The starting design was a 92-residue minibinder that lay with one β-strand paired against a strand of its target, an iron-sulfur cluster biosynthesis protein from Peptococcaceae, or possibly one domain of it. Every structure and outcome described here was computed, and none was measured.

Target sequence: MNIHITPQAAAVIRRQGGQVILFEGRLTGCIAGNIPAPMMEVGRPRQTPDHYVLMKEEGVEVYLDKALLSYPGTAEFSVVPHRWNKESLSLNWKTEV

Starting design: GSLPIQAIFFEYNEETGVFSLVKVDKKDNIHGSPLEKKYFKIEAKIFLKNLDKGAKNQIKFAKKIGYKTGSLDEVKKELKKHINRILKLLDQ

Folding the sequences together gives this model.
């Protein structure tokens, strides 16, 4: 998996402490089980710190879940407009090459 | 760029207390955004008012990427249970 951080997202993350977690989350709702997907949160891992590798990108510390190392595509941190917040952080996982 | 959204998911991280709205676009790109709990609550209630459509959209996406699902009624039941559980946690 490739990691990209837009300049706008990097600035927002730096203002919020400079650390993000990129982890294997689950999309809940389908009975056949949860669909695994990369997810993000601001901060550092509080539990199982050996579950992550630390990367530095655009002046940001990224705690990358080891489960995501085998994932294809690019995980891009961006700022997108949300109807409630103009500076929403978003993780966009692009699976197409 | 913003593409049309084909499916929406509601997630809660019990370890961090973070609520996330996850959108899948028409090209199957996944956009996850942490959201403040009051805004998450509004989005979840809108989704529940349109649960039939929301469930159909999730089933369509899941099958497109090779996942088996239950029936529409089963998925709607599980989605309602999931989202109502999260909404209950918001009131803590």
């Amino acid at each position: 998996m490739n990691i990209h951080i837009t300049p706008q997202a990097a600035a927002v993350i730096r203002r919020q402490g400079g650390q993000v977690i990129l982890f294997e989350g689950r999309l809940t709702g389908c009975i056949a089980g949860n669909i695994p997907a990369p997810m993000m949160e601001v901060g550092r891992p509080r539990q199982t710190p050996d579950h992550y590798v630390l990367m530095k990108e655009e002046g940001v510390e990224v705690y990358l879940d080891k489960a995501l190392l085998s994932y294809p595509g690019t995980a891009e941190f961006s700022v997108v407009p949300h109807r409630w917040n103009k500076e929403s952080l978003s993780l966009n996982w692009k699976t197409e090459v | 760029g913003s593409l049309p959204i084909q499916a929406i998911f509601f997630e809660y991280n019990e370890e961090t207390g973070v609520f996330s709205l996850v959108k899948v676009d028409k090209k199957d790109n996944i956009h996850g955004s942490p959201l403040e709990k009051k805004y998450f609550k509004i989005e979840a209630k809108i989704f529940l008012k349109n649960l039939d459509k929301g469930a159909k959209n999730q089933i369509k996406f899941a099958k497109k990427i090779g996942y088996k699902t239950g029936s529409l009624d089963e998925v709607k039941k599980e989605l309602k249970k999931h989202i109502n559980r999260i909404l209950k946690l918001l009131d803590q």

The binder's third strand made backbone hydrogen bonds from Ile30 and Gly32 to target Trp93 and Leu91. On its first strand, Phe9 rested on target Leu27 and Glu11 hydrogen-bonded to target Thr28. Its first helix met target Trp84 at one end and target Ile35 at the other, while its second helix lay against the target loop from Thr28 to Ile31. Each new design was built from, and compared with, the best so far, called the incumbent. All substitutions were in the binder, and target residues are identified as such.

The first design combined Thr16Ser and Pro34Leu, and its predicted affinity was higher. Ser16 kept the hydrogen bond to target Glu41. Leu34, just past the third strand, still lay against target Met40 and added a backbone hydrogen bond with target Leu89, which Ser33 ceased to bond. Proline lacks an amide hydrogen, so replacing it may have let the strand pairing run further, although the two substitutions were not separated. Both were carried forward.

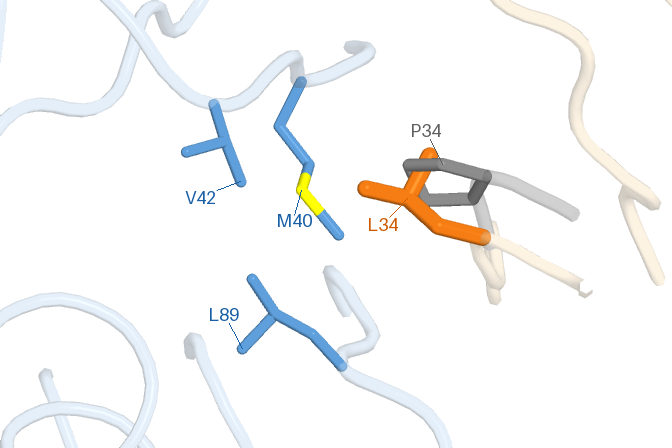
Pro34Leu beside target Met40, Val42 and Leu89, with the old side chain gray, the new one orange and target residues blue. Here and below, any dashes link polar atoms that lie close in one sampled model; the text goes by what most predictions agree on, which may be fewer bonds.

With Glu11His, Asn29Ile and Val75Asn, the design ranked worse. Histidine reached target Phe23 but gave up the glutamate's hydrogen bonds to the side chain and backbone of target Thr28, a plausible cost. Ile29 still touched target Lys94, and Asn75 gained a hydrogen bond to the backbone of target Ile31. The incumbent stood.

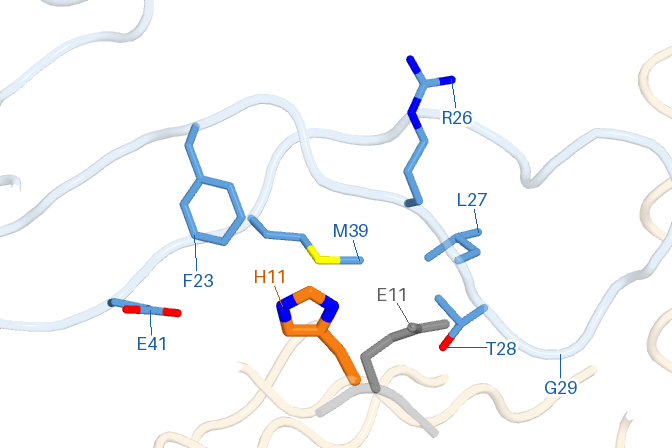
Glu11His among target Phe23, Leu27, Thr28 and Met39.

Phe10Tyr, Glu15Gln and Tyr39Trp together had a negative predicted effect and were dropped. Tyr10 lost a marginal contact with target Thr28, and Gln15 lost a backbone hydrogen bond to target Arg46. On the first helix, the larger ring of Trp39 found only the tyrosine's partners, target Trp84 and Lys86. No single cause stood out.

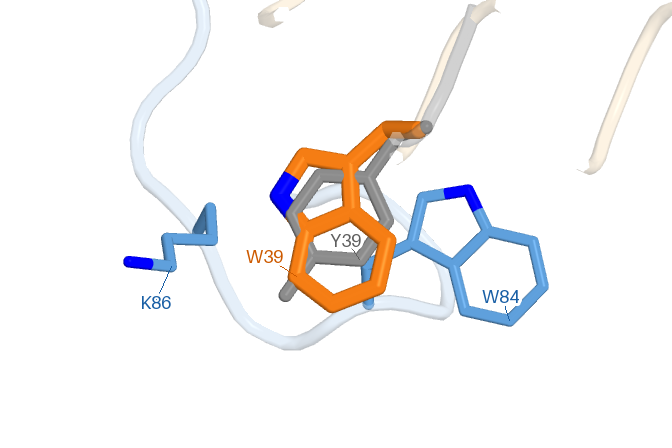
Tyr39Trp next to target Trp84 and Lys86.

The pair Ile30Glu and Glu74Pro was strongly disfavored by the calculation. No reliable binding arrangement emerged, so any explanation rests on the incumbent. There Ile30 lay against target Trp93, a nonpolar surface ill suited to a carboxylate. Glu74 had only grazed target Ile31, but proline could have disturbed the second helix. Neither was kept.

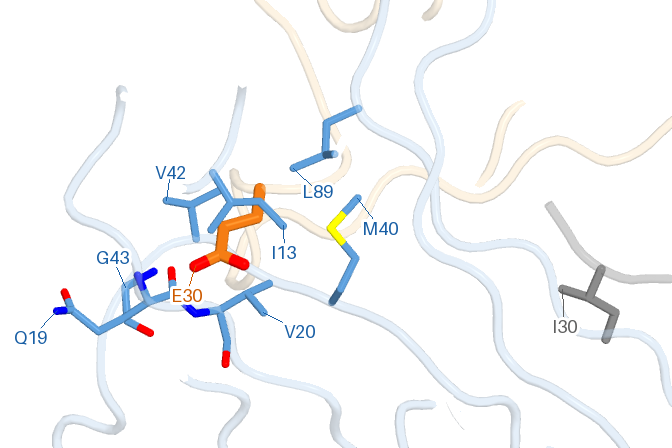
Ile30Glu laid onto the incumbent's pose, with target Met40, Val42 and Leu89 among the residues drawn.

Lys23His, Gly32Ile and Leu35Thr left predicted affinity about the same. Ile32 supplied a side chain where the paired strand had none, contacting target Met39 and Leu91. Meanwhile Thr35 lost the leucine's contact with target His82, His23 found no lasting partner, and the salt bridge from Glu43 to target Arg83 disappeared. Gains and losses may have cancelled, and the incumbent remained.

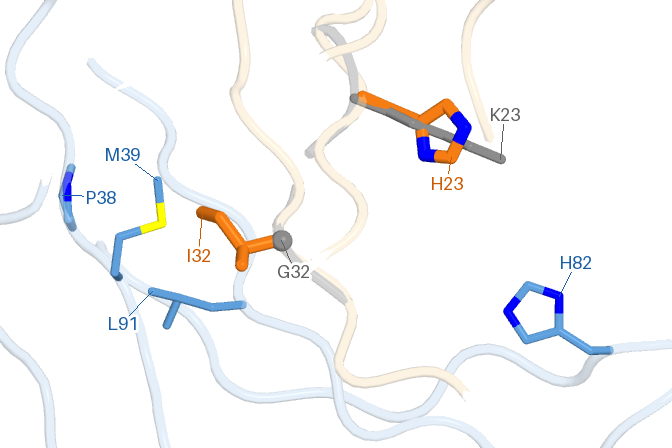
Gly32Ile and Lys23His with target Pro38, Met39, His82 and Leu91.

The calculation was likewise indifferent to Lys23Glu, Leu34Gln and Tyr39Asp, which were not adopted. Glu23 formed a salt bridge with target Arg83, and Asp39 still touched target Trp84. Gln34 lost the contact with target Met40 but preserved the backbone bond to target Leu89, suggesting that the main chain mattered more than the side chain at this position.

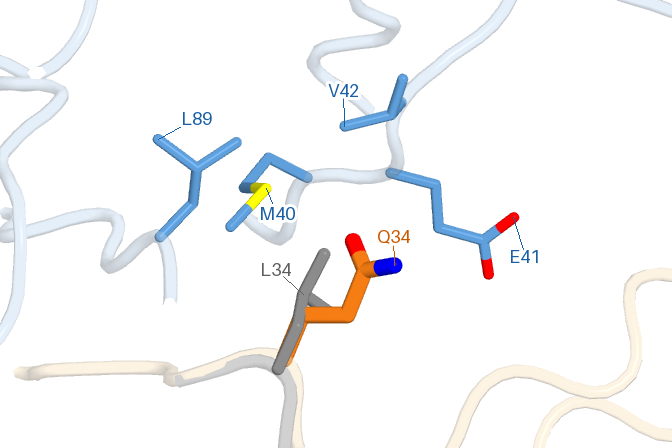
Leu34Gln near target Met40, Glu41, Val42 and Leu89.

Predicted affinity was lower after Glu11Lys, Asn13Gln and Glu78Lys. Lys11 retained only the contact with target Met39 and, like histidine before it, made no hydrogen bonds to target Thr28. Gln13 exchanged a hydrogen bond to target Glu41 for contact with target Phe23, and Lys78 came away from target Ile31. Each position had given something up, and the set was discarded.

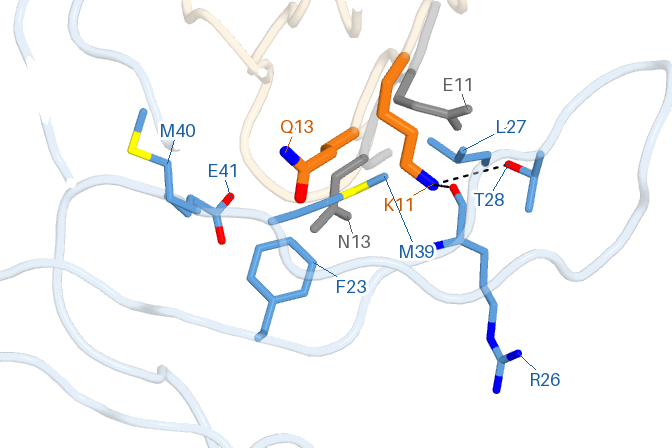
Glu11Lys and Asn13Gln with target Phe23, Thr28, Met39 and Glu41.

A design carrying Tyr39Phe, Glu43Asp and Glu74Ser ranked worse and was set aside. Phe39 kept the tyrosine's partners and added target His82. Asp43 held the salt bridge to target Arg83 and also hydrogen-bonded to that histidine. The losses were small, Ser74 leaving target Ile31 and Glu11 leaving target Met39, so the contacts did not readily explain the result.

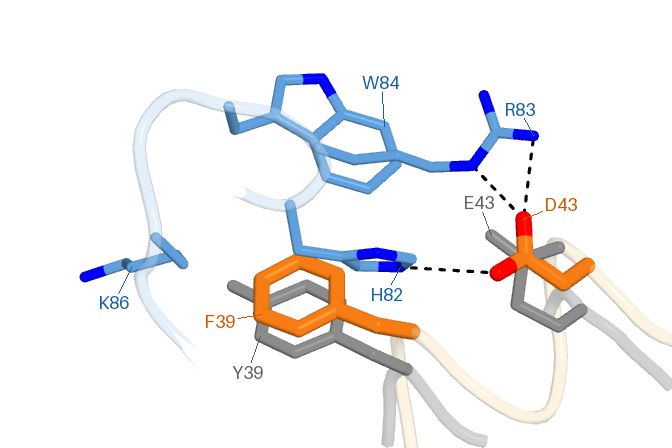
Tyr39Phe and Glu43Asp beside target His82, Arg83, Trp84 and Lys86.

For Ile30Lys with Tyr67Glu, the predicted effect was strongly negative. The binder shifted on the target. Lys30 kept the strand pairing and stretched across target Leu27, Ala37 and Trp93, but brought a charge to that nonpolar patch. Glu67, in the loop after the first helix, largely lost the tyrosine's hold on target Ile35 and Pro36. Either mismatch could have been responsible, and both were rejected.

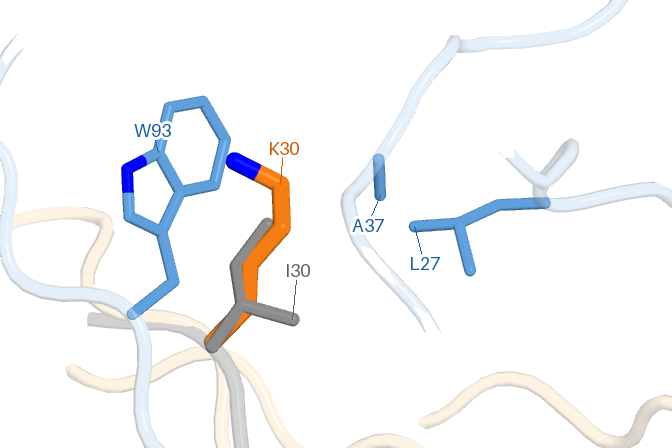
Ile30Lys against target Leu27, Ala37 and Trp93.

Glu15Lys, Ile30Phe and Ser33Tyr were favored by the calculation. Phe30 covered the same target residues as the lysine had, Leu27, Ala37 and Trp93, but with an uncharged ring. Tyr33 traded the serine's hydrogen bond for broad contact with target Val80, Pro81, Trp84 and Ser90, and Leu21 and Leu35 also settled against that tryptophan. Lys15 had no stable partner. The added nonpolar burial probably accounted for the gain, though neither ring was tested alone. This design became the incumbent.

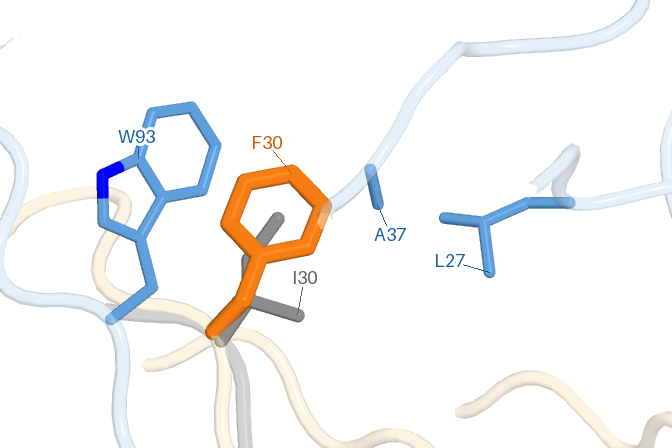
Ile30Phe against target Leu27, Ala37 and Trp93.

Leu34Met, Thr69Phe and Glu74Leu made no appreciable difference to the ranking and were not retained. Met34 reproduced the contact with target Met40 and the backbone bond to target Leu89. Phe69 lost the threonine's contact with target Cys30 and only brushed the neighboring residues, while Leu74 left target Ile31. These last two contacts appeared to be dispensable.

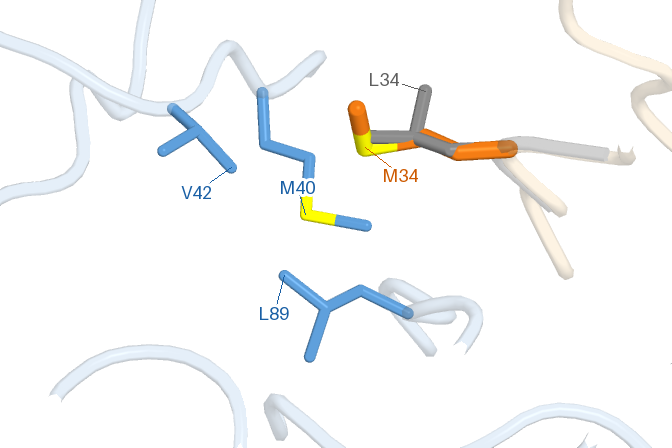
Leu34Met near target Met40, Val42 and Leu89.

Tyr39Met and Glu43Gln, both on the first helix, gave lower predicted affinity. Tyr39 and Glu43 had each rested on target Trp84, the glutamate also hydrogen-bonding to it. Methionine scarcely reached it and glutamine made no lasting contact. Leu21 left it too, and Tyr33 left target Pro81, which suggested a general loosening around this target loop. The incumbent was unchanged.

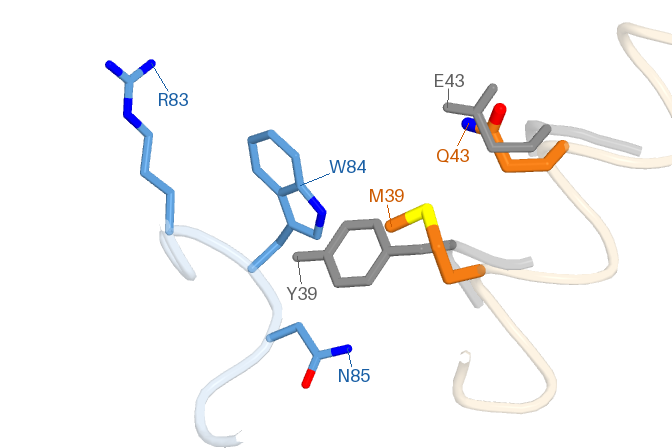
Tyr39Met and Glu43Gln with target Arg83, Trp84 and Asn85.

The combination of Leu34Pro, Ile65Arg and Leu79Ile ranked far worse and went no further. Restoring proline removed the backbone bonds to target Ser88 and Leu89, along with the contact with target Met40. Arg65 lost the isoleucine's fit against target Ile35, and Ile79 hardly reached target Gly29. The interface had thus loosened in several separate places.

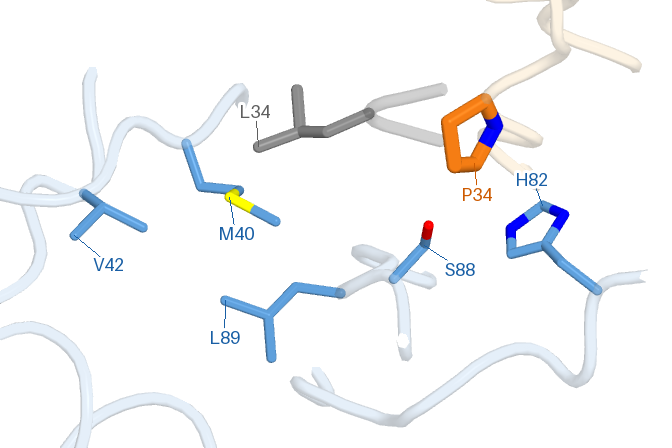
Leu34Pro with target Met40, His82, Ser88 and Leu89.

Predicted affinity was also much lower with Phe30Asn, Gln58Met and Val75Ala. Asn30 maintained the backbone bond and contact with target Trp93, but the short polar side chain no longer covered target Leu27 and Ala37. Met58 and Ala75 drew back from target Gly29 and Ile31, respectively. Strand pairing apparently could not compensate for so much lost packing, and the incumbent stayed.

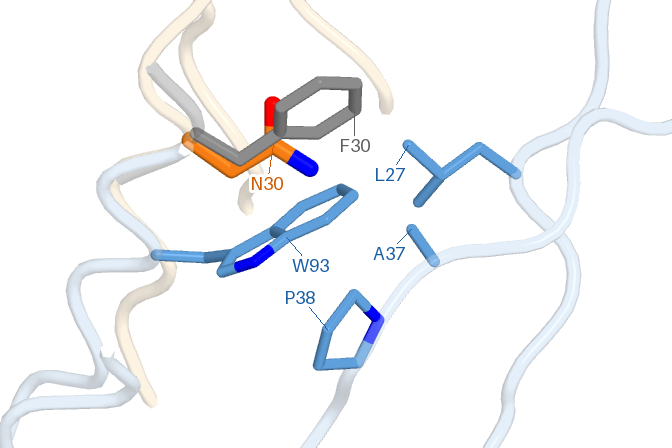
Phe30Asn beside target Leu27, Ala37, Pro38 and Trp93.

Phe9His, Phe30Met and Leu34Pro had a large negative predicted effect, and none was kept. His9 gained hydrogen bonds to the backbone of target Arg26 and Thr28. Met30 remained on target Ala37 and Trp93 and reached target Pro38, but left target Leu27. Pro34 again lacked the backbone bond to target Leu89, so the decline could not be taken as a verdict on methionine alone.

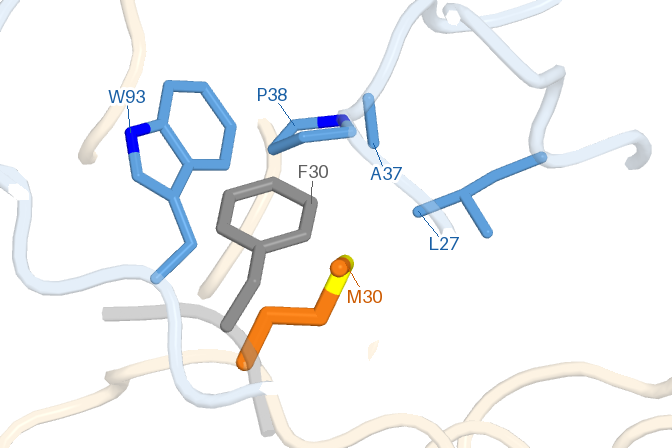
Phe30Met beside target Leu27, Ala37, Pro38 and Trp93.

With Gly32Ile, Ala62Tyr and Lys68Pro, the design ranked better. Ile32 again met target Met39 and Leu91 without breaking the strand pairing. Where alanine had barely reached from the first helix, Tyr62 lay against target Cys30 and Ile35 and hydrogen-bonded to the backbone of target Gly33. Pro68 settled on target Ala32. Filling these gaps probably helped, but Gly32Ile had earlier appeared in a neutral design, and the credit could not be divided. All three entered the incumbent.

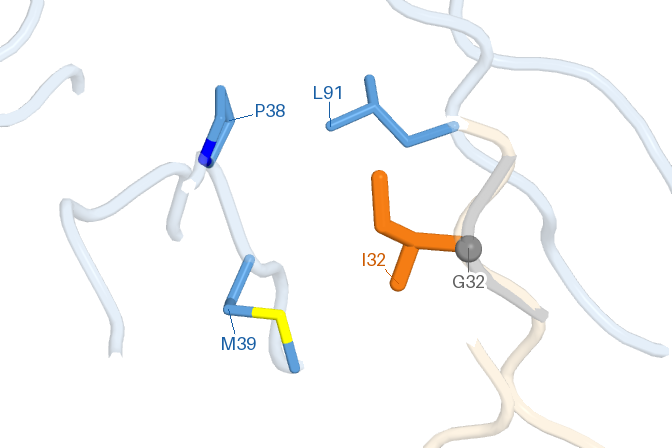
Gly32Ile near target Pro38, Met39 and Leu91.

Leu21Tyr, Val22Lys and Tyr67Asn were heavily disfavored by the calculation and were discarded. The complex could not be modelled with confidence. In the incumbent, Leu21 had touched target Trp84, Val22 target Leu27 and Met39, and Tyr67 target Ile35. A bulkier residue at the first site, a charge at the second or a small polar group at the third could each have spoiled a nonpolar fit.

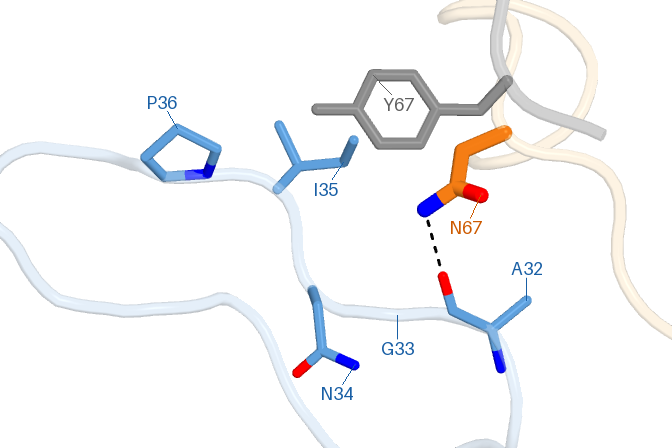
Tyr67Asn by the target segment from Ala32 to Pro36.

The set Glu11Met, Ser16Tyr and Asn29Tyr ranked far worse, and the incumbent held. Again there was no trustworthy pose. All three original side chains had made hydrogen bonds: Glu11 to target Thr28, Ser16 to target Glu41 and Asn29 to the backbone of target Thr95. Methionine could not replace the carboxylate, and the tyrosines may have been too large for the other two sites.

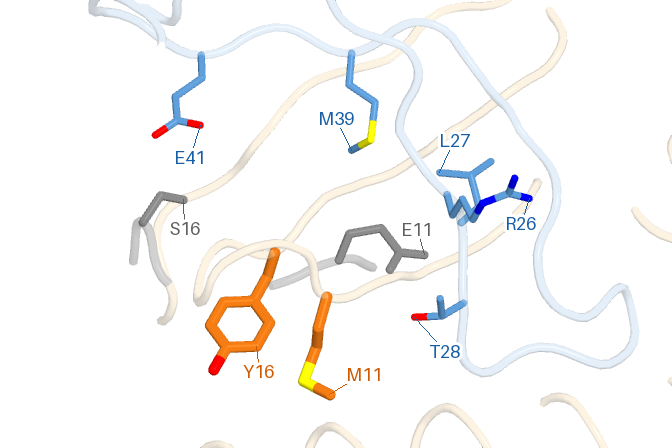
Glu11Met and Ser16Tyr with target Leu27, Thr28, Met39 and Glu41.

Ile32Val and Tyr39Phe left predicted affinity essentially unchanged and were not taken up. Val32 lost the side-chain contact with target Leu91 but kept the backbone bond and the contact with target Met39. Phe39 rested on target Trp84 as tyrosine had, suggesting that the hydroxyl contributed little.

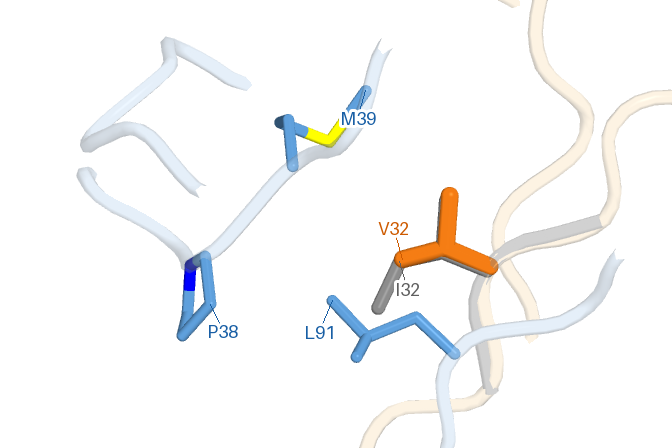
Ile32Val near target Pro38, Met39 and Leu91.

The best design overall therefore carried Thr16Ser, Glu15Lys, Ile30Phe, Gly32Ile, Ser33Tyr, Pro34Leu, Ala62Tyr and Lys68Pro. It ranked far better than the starting design, and its interface was predicted with confidence.

Final design: GSLPIQAIFFEYNEKSGVFSLVKVDKKDNFHIYLLEKKYFKIEAKIFLKNLDKGAKNQIKFYKKIGYPTGSLDEVKKELKKHINRILKLLDQ

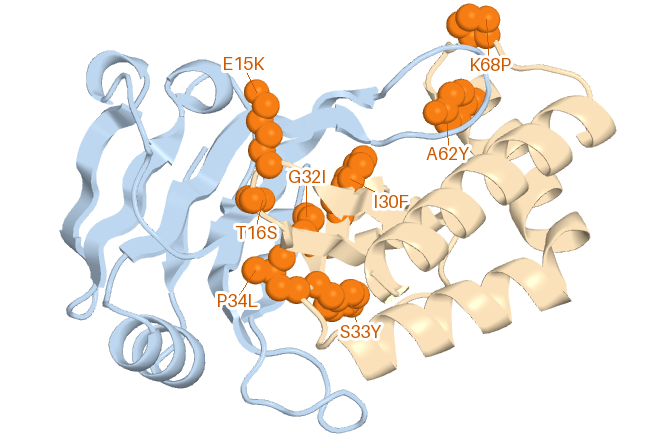
The whole final complex, with the target pale blue, the binder pale orange and side chains that differ from the start shown as orange spheres.

Taken together, the predictions favored a binder that paired its backbone with target Leu89, Leu91 and Trp93 and covered the adjoining nonpolar surfaces. Along that strand, the preferred arrangement had phenylalanine at binder position 30 over target Leu27, Ala37 and Trp93, isoleucine or valine at 32 against target Met39, and tyrosine at 33 by target Pro81 and Trp84. Position 34 accepted leucine, methionine or glutamine, all able to donate a backbone hydrogen bond. Around target Ile35, the calculation favored Tyr62 together with the nonpolar contacts of Ile65 and Tyr67.

Among the polar residues, Glu11 had the best support, since every design that replaced this partner of target Thr28 ranked worse. Small hydrogen-bonding side chains at 13 and 16 appeared to suit target Glu41, and both designs that altered Glu43 declined, whereas position 39 tolerated phenylalanine and even aspartate in some combinations. The predictions argued against charged or small polar residues at 30 and 67, proline at 34, and charges at the nonpolar positions 22 and 65. Because substitutions always came in groups, each of these preferences remained an inference.